This site posed a mixed chemical problem. Much of it was a greasy, aromatic groove between helices, which rewards bulky nonpolar side chains, yet acidic residues lined one edge, and they prefer a positive charge or a hydrogen bond. A binder had to satisfy both with a few loops. The target was an AraC-like DNA-binding protein from Actinomycetes, possibly one domain of a longer chain, and the binder was a nanobody. Nothing here was measured: the complexes were modelled, and each verdict on binding came from scoring those modelled interfaces.

Target sequence: MHEDPARRWTVAALAAEAGMSRAAFAARFTGLVGEPPLTYLTGWRMALGADLLRDTDMTVAAVARTVGYEDPFAFSVAFKRARGVSPSGWRRVR

Starting nanobody: QVQLVESGGGLVQAGGSLKVSCAASGRLFSYLEVAWFRQAPGKEREFVSGINAFGGTNYADSVKGRFTISRDNTKNTVSLQMDSLKPEDTAVYYCAAMFRPIGVRTDPSAYAYWGQGTQVTVSS

Computed backbone of the complex, before any changes:
């Protein structure tokens, strides 16, 4: 339980950790950051994932868990959509 | 893949000040939430203060108004300025980090990377 690195980072979970309703969290976040929380979170996951793939020897599965994906295949699909190549391909094309 | 090294611990008299720093390795610092925890002999590790990648902070009630956390992304460091120190602040202070976009977790089990700790001793 305490050592679950695959824990999902959903808007609802982030709002709950901030002690706010989803609506209040989303409004405050958008006002401070300039984009909706889900849009920001997806971009952050892809950016960190891309950097981890090139800066470390982590497996694709480990990268996926680190950026908040439970399923490595879901990460790979999202990554390819965002970057145009698979995680493995991204690592090779430096 | 994150290495953390604390520095700045030492002995100080009650009422004094001390600054502890945490240096993080690598270029991924901008993605890190960094927090300080402390552990006194015979006690559980407890949250002191944390700072997320966007500068949002959280403080344990026992240190609010006395401790200030800050980050310097050019030096890859997080610092904890500790003022008005009390004997009960005596502990080993640990720097901890995790990749997290927002918020500041107070549960030590949430953090993936840990330094070895630096001793802070406040004499009466």
């Amino acid at each position: 339980m305490h050592e679950d690195p695959a824990r999902r980072w959903t808007v609802a979970a982030l709002a709950a950790e901030a002690g706010m309703s989803r609506a209040a969290f989303a409004a405050r976040f958008t006002g401070l950051v300039g984009e909706p929380p889900l849009t920001y979170l997806t971009g952050w996951r892809m950016a960190l994932g891309a950097d981890l793939l090139r800066d470390t020897d982590m497996t694709v599965a480990a990268v996926a868990r680190t950026v908040g994906y439970e399923d490595p295949f879901a990460f790979s699909v999202a990554f390819k959509r965002a970057r145009g190549v698979s995680p493995s391909g991204w690592r090779r094309v430096r | 893949q994150v290495q953390l090294v604390e520095s700045g611990g030492g002995l100080v008299q009650a009422g004094g000040s001390l600054k502890v720093s945490c240096a993080a390795s690598g270029r991924l610092f901008s993605y890190l939430e960094v927090a300080w925890f402390r552990q006194a002999p015979g006690k559980e590790r407890e949250f002191v203060s944390g700072i997320n990648a966007f500068g949002g902070t959280n403080y344990a009630d026992s240190v609010k108004g006395r401790f200030t956390i800050s980050r310097d992304n050019t030096k890859n460091t997080v610092s904890l300025q500790m003022d008005s120190l009390k004997p009960e602040d005596t502990a080993v202070y640990y720097c901890a980090a995790m990749f997290r976009p927002i918020g500041v977790r107070t549960d030590p089990s949430a953090y993936a990377y840990w330094g070895q700790g630096t001793q802070v001793t406040v004499s009466s």

Residues were numbered sequentially along each chain, not by an antibody scheme. In the starting model, the binder's first CDR loop faced the acidic edge. Its Arg27 formed salt bridges with target Asp51 and Asp55, Leu28 lay against Asp51, and Tyr31 sat among Trp44, Ala47, Leu48 and Asp51. The third CDR loop filled the groove: Phe99 met Trp44, Leu48 and Thr66, Pro101 met Trp9, Tyr40, Leu41 and Trp44, and Ile102 met Leu14, Phe25 and Phe29. This was the first current lead.

## Candidate 1: Y31S

In this binder, the CDR1 mutation Y31S was predicted to reduce binding, so the current lead stayed. Tyr31 had rested against Trp44, Ala47, Leu48 and Asp51, and its side chain had hydrogen-bonded to Asp51 and to the backbone of Ala47. Ser31 could not be placed with confidence. Serine keeps a hydroxyl but has no ring, so lost bulk was the likely reason.

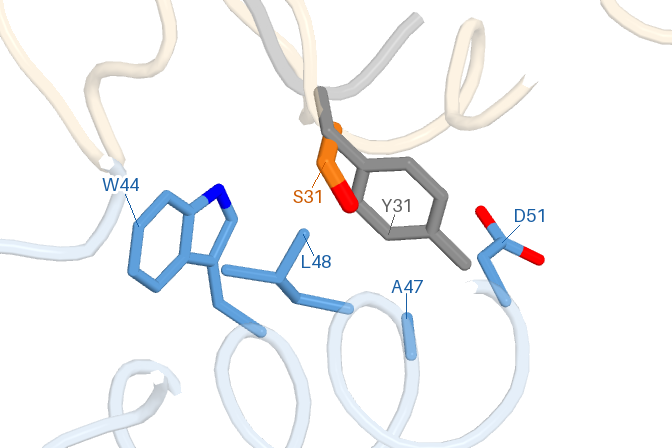
Y31S beside target residues Trp44, Ala47, Leu48 and Asp51, with the old side chain in gray, the new one in orange and the target in blue. These views use one predicted model apiece and draw its polar contacts as dashes; some don't hold up in repeat predictions, and the text doesn't count them.

## Candidate 2: Y31R

If Y31R was introduced into the binder, binding to the target was expected to weaken, and the mutation was dropped. The same tyrosine contacts were at stake, and the model gave no reliable position for Arg31. Arginine offers length and a positive charge near Asp51, but apparently these did not make up for the missing aromatic ring.

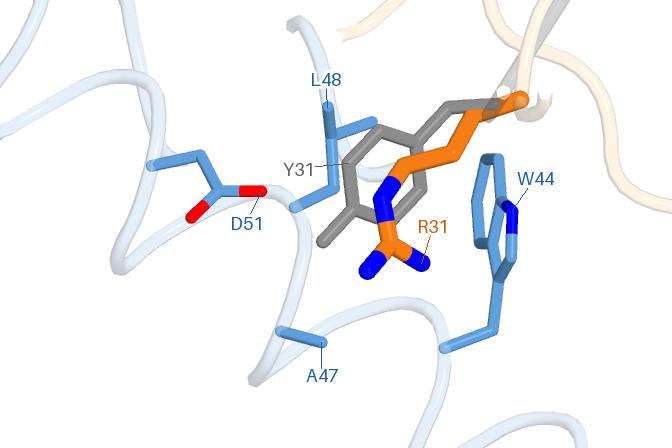
Y31R beside target residues Trp44, Ala47, Leu48 and Asp51.

## Candidate 3: M98A

With M98A in place, at the start of CDR3, the binder plausibly bound the target about the same, by prediction. The current lead was kept. Met98 had made no lasting contact with the target, and Ala98 was itself placed without confidence. Trimming a side chain that touched nothing probably cost little.

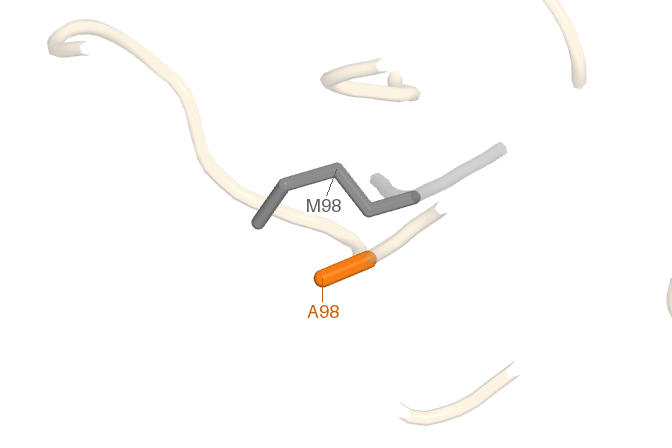
M98A, with no target residue close enough to be drawn.

## Candidate 4: F54L

In this binder, the CDR2 mutation F54L was predicted to boost binding by a large margin, and it was carried forward into the current lead. Phe54 had only grazed target Tyr40, whereas Leu54 settled against both Phe29 and Tyr40. Elsewhere, the backbone of Pro101 gained a hydrogen bond to Tyr40, while Ile102 lost its contact with Phe25. The smaller, still nonpolar leucine may simply have fitted this patch better.

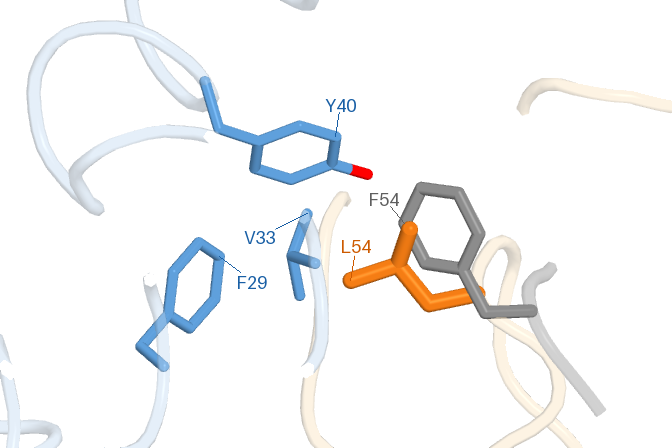
F54L beside target residues Phe29, Val33 and Tyr40.

## Candidate 5: R27Y

If R27Y was introduced into CDR1 of the new lead, binding to the target was expected to weaken greatly. It was not kept. Arg27 had held a salt bridge with target Asp55, and Tyr27 had no dependable placement. Tyrosine is neutral at ordinary pH, so the loss of a positive charge beside an acid was the likeliest cause.

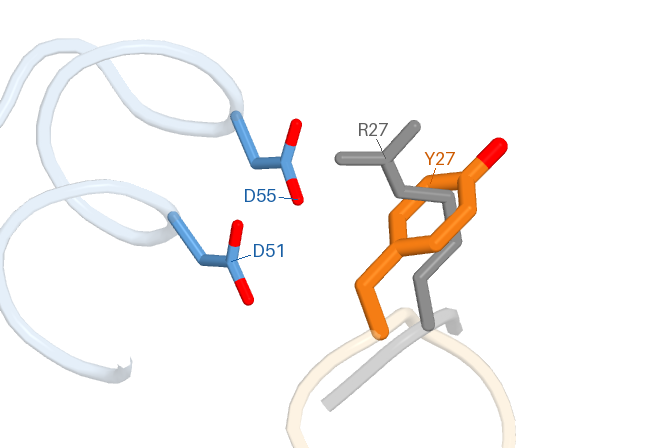
R27Y beside target residues Asp51 and Asp55, with the variant laid onto the earlier design's pose.

## Candidate 6: P101K

With P101K in place, in CDR3, the binder plausibly bound the target much worse, according to the model, and the lead was unchanged. Pro101 had nestled among Trp9, Tyr40, Leu41 and Trp44, with its backbone hydrogen-bonded to Tyr40. Lys101 could not be positioned reliably. A charged side chain was probably a poor match for such a largely nonpolar, aromatic pocket.

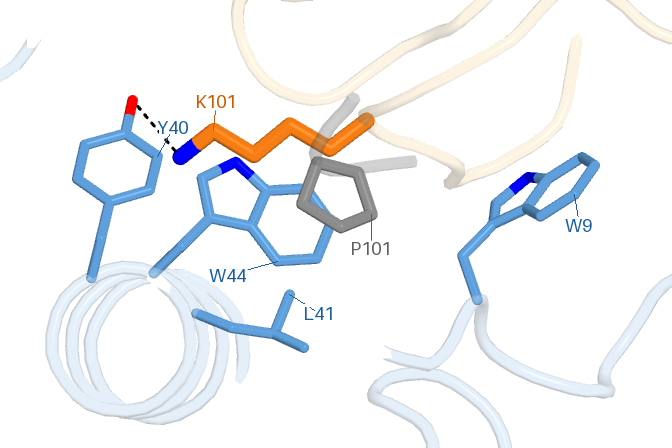
P101K beside target residues Trp9, Tyr40, Leu41 and Trp44.

## Candidate 7: S109A

In this binder, S109A, late in CDR3, was predicted not to alter binding, and the lead was retained. Neither Ser109 nor Ala109 kept a lasting contact with the target. Removing one small hydroxyl away from the working interface would be expected to matter little.

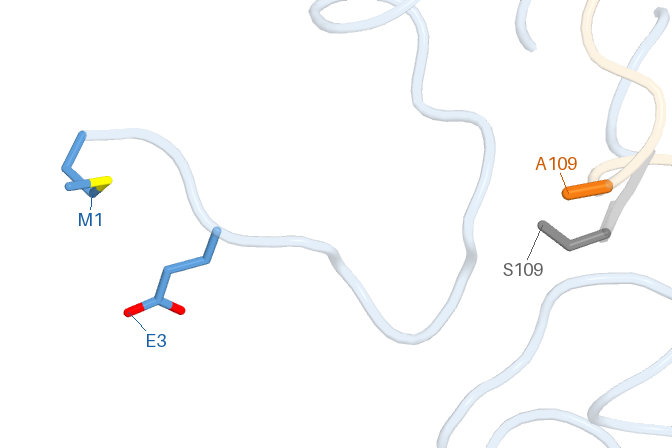
S109A, with target residues Met1 and Glu3 drawn.

## Candidate 8: L28S

If L28S was introduced into CDR1, binding to the target was expected to weaken greatly, and the mutation was set aside. Leu28 had lain against target Asp51 and Leu52 in the current lead, and the model was unsure where Ser28 belonged. Serine is smaller and more polar, so it probably could not replace leucine's nonpolar contact.

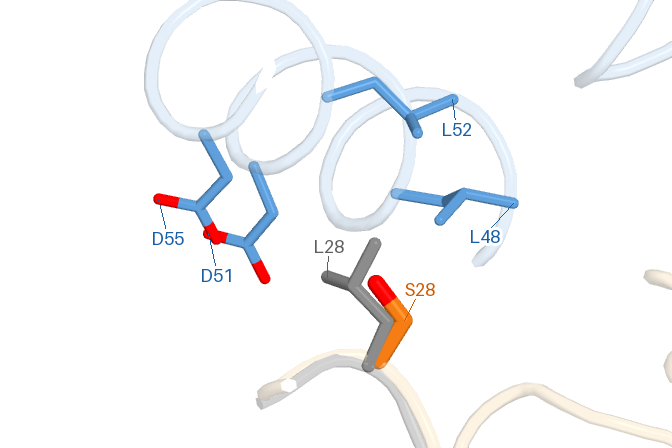
L28S beside target residues Leu48, Asp51, Leu52 and Asp55, laid onto the earlier design's pose.

## Candidate 9: L28W

With L28W in place, the binder plausibly bound the target much worse, by the same kind of prediction, and Leu28 stayed. The contacts at risk were again those with Asp51 and Leu52, and Trp28 had no trustworthy pose. Tryptophan is nonpolar enough but far bulkier, which suggests that size mattered here as well as greasiness.

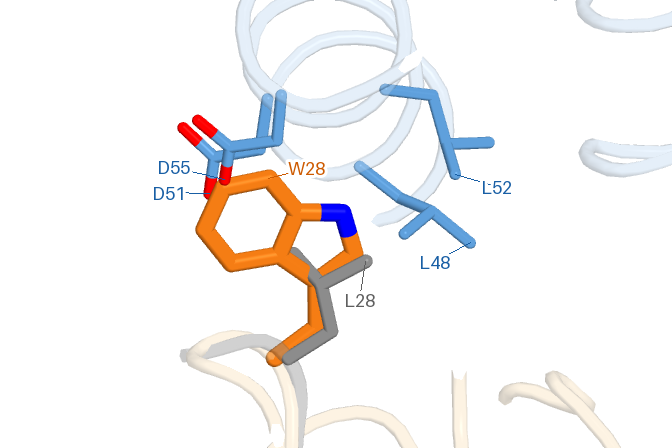
L28W beside target residues Leu48, Asp51, Leu52 and Asp55, laid onto the earlier design's pose.

## Candidate 10: Y31Q

In this binder, Y31Q was predicted to reduce binding sharply, and the lead stood. Tyr31 still held Trp44, Ala47, Leu48 and Asp51, along with both hydrogen bonds, while Gln31 was left without a settled position. Glutamine can hydrogen-bond but has no aromatic ring, so polarity alone was probably not enough.

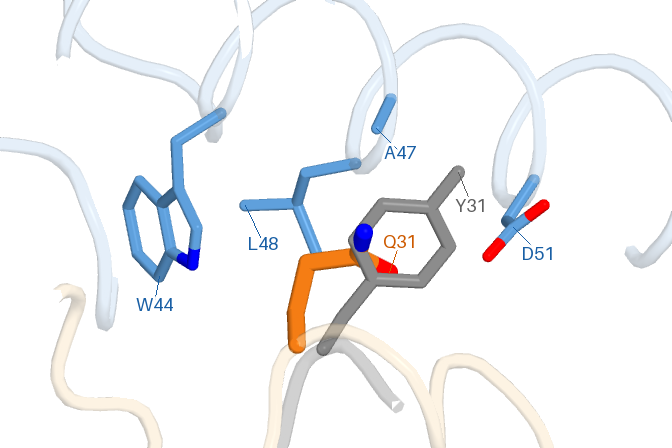
Y31Q beside target residues Trp44, Ala47, Leu48 and Asp51.

## Candidate 11: L28H

If L28H was introduced into the binder, binding to the target was expected to weaken greatly, so it went no further. Leucine's contacts with Asp51 and Leu52 were replaced by a histidine that the model could not place securely. Histidine could in principle interact with a nearby acid, but its polar ring was probably a poor substitute for a compact nonpolar side chain.

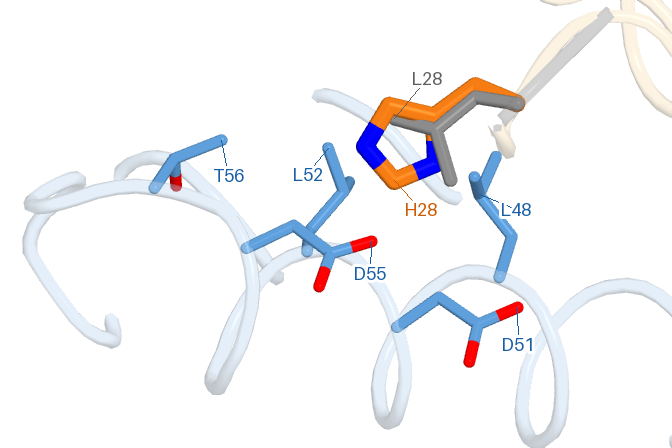
L28H beside target residues Leu48, Asp51, Leu52, Asp55 and Thr56, laid onto the earlier design's pose.

## Candidate 12: Y31M

With Y31M in place, the binder plausibly bound the target much worse, as modelled, and Tyr31 was kept. Methionine is nonpolar and fairly long, yet its placement beside Trp44, Ala47, Leu48 and Asp51 was uncertain. It has neither an aromatic ring nor a hydroxyl, so grease without those features apparently fell short.

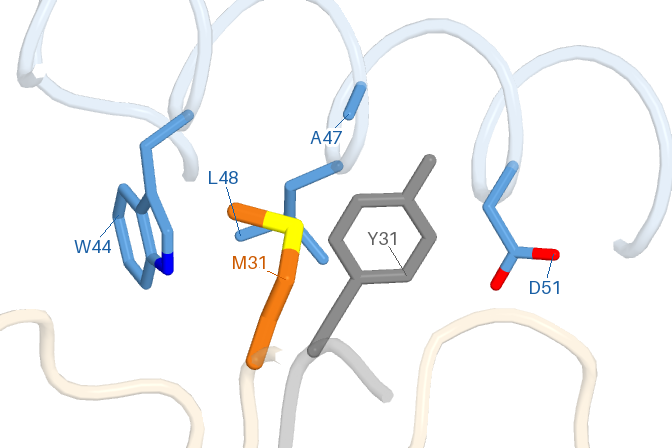
Y31M beside target residues Trp44, Ala47, Leu48 and Asp51.

## Candidate 13: F99Q

In this binder, the CDR3 mutation F99Q was predicted to reduce binding by a large margin, and it was not adopted. Phe99 had been pressed against target Trp44, Leu48 and Thr66, whereas Gln99 had no well-defined pose. Replacing an aromatic ring with a polar amide probably gave up the nonpolar contact that this spot offered.

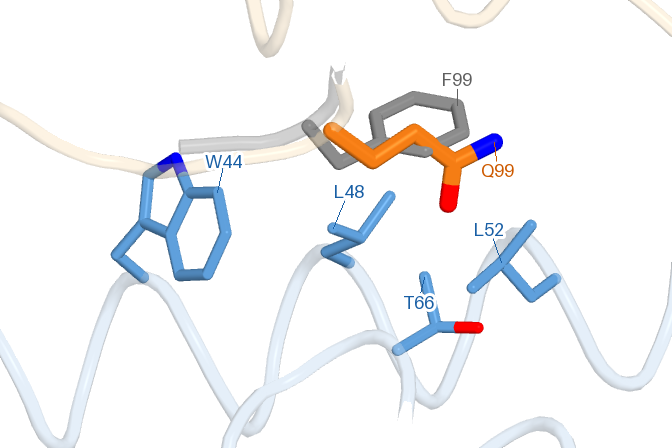
F99Q beside target residues Trp44, Leu48, Leu52 and Thr66, laid onto the earlier design's pose.

## Candidate 14: P101E

If P101E was introduced into the binder, binding to the target was expected to weaken greatly, leaving the lead as it was. Pro101 had kept its place among Trp9, Tyr40, Leu41 and Trp44, and its backbone hydrogen bond to Tyr40. Glu101 could not be located with confidence. With lysine and glutamate both disfavored, charge of either sign seemed unwelcome in this pocket.

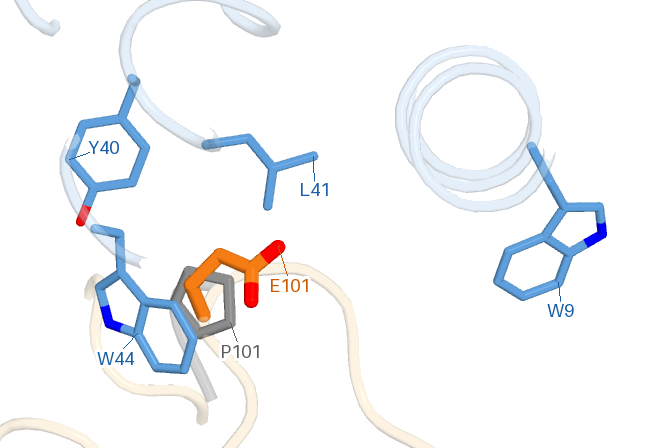
P101E beside target residues Trp9, Tyr40, Leu41 and Trp44.

## Candidate 15: I102W

With I102W in place, in CDR3, the binder plausibly bound the target much better, by prediction, and the mutation joined F54L in the current lead. Ile102 had touched Leu14 and Phe29. Trp102 kept both and added Trp9, Pro37, Tyr40 and Leu41. Arg27 also came to rest against Asp51, and Leu54 against Val33. A large aromatic side chain probably filled more of the groove than isoleucine could.

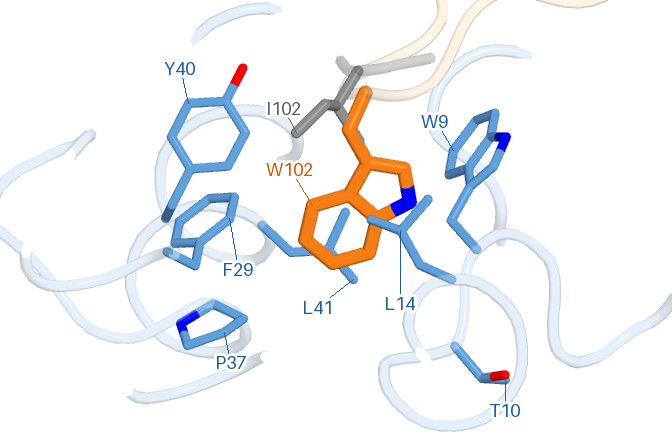
I102W beside target residues Trp9, Thr10, Leu14, Phe29, Pro37, Tyr40 and Leu41.

## Candidate 16: V34I

In this binder, the CDR1 mutation V34I was predicted to reduce binding, and it was left out. Neither Val34 nor Ile34 made a lasting contact with the target. The one recorded change was elsewhere, where the binder's Arg100 lost its contact with Trp9. The contacts do not show how the extra carbon would have caused that.

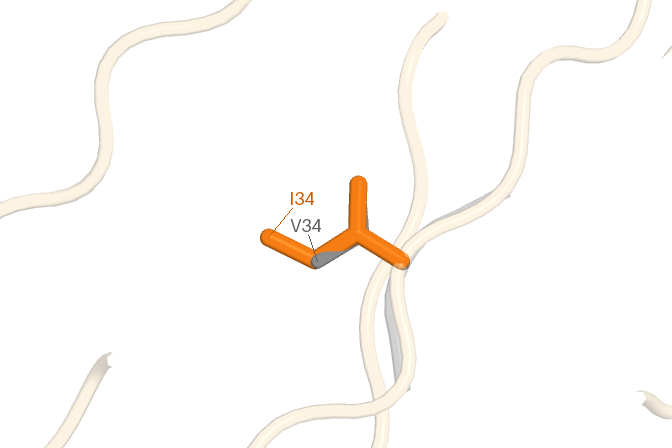
V34I, with no target residue close enough to be drawn.

## Candidate 17: R105K

If R105K was introduced into CDR3, binding to the target was expected to stay about the same, and Arg105 was retained. Neither side chain held a lasting contact with the target. The swap also preserved the positive charge, so a small effect was unsurprising.

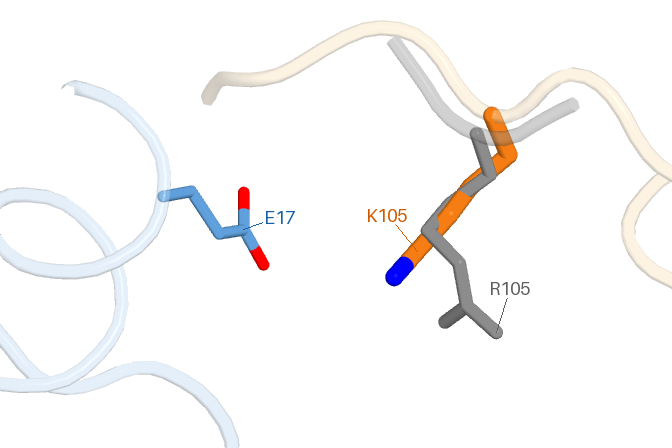
R105K, with target residue Glu17 drawn.

## The final design

The overall best was the starting nanobody carrying F54L + I102W. It was predicted to bind far better than the start, though the model was only moderately confident in its interface.

Final nanobody: QVQLVESGGGLVQAGGSLKVSCAASGRLFSYLEVAWFRQAPGKEREFVSGINALGGTNYADSVKGRFTISRDNTKNTVSLQMDSLKPEDTAVYYCAAMFRPWGVRTDPSAYAYWGQGTQVTVSS

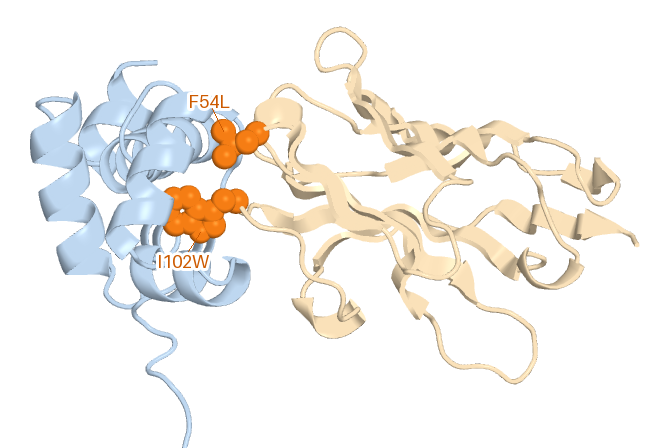
The whole final complex, with the target in pale blue, the binder in pale orange and the side chains that differ from the start as orange spheres.

## What this target wants from a binder

The predictions favored a binder that fills the groove with nonpolar bulk and meets the acidic edge with a positive charge. At position 102, tryptophan was favored over isoleucine, reaching from Trp9 and Leu14 to Leu41, although it was tested only with Leu54 already present. At 54, leucine was favored over phenylalanine against Phe29 and Tyr40, so bigger was not always better.

Position 31 favored tyrosine over serine, arginine, glutamine and methionine. A ring with a hydroxyl fits that pattern, but no variant separated the two features. Position 28 favored leucine over something smaller, larger or more polar. At 99, phenylalanine was favored over glutamine, the only alternative tried.

Arginine at 27 suited Asp51 and Asp55, and losing its charge was predicted to be costly, though only tyrosine was tested there. Charge was best avoided at 101, where proline sat in an aromatic pocket; other nonpolar residues there remain untested. Positions 98, 105 and 109 seemed tolerant of the single changes tried, while 34 deserved caution despite touching nothing. Whether any of these designs truly binds remains unknown.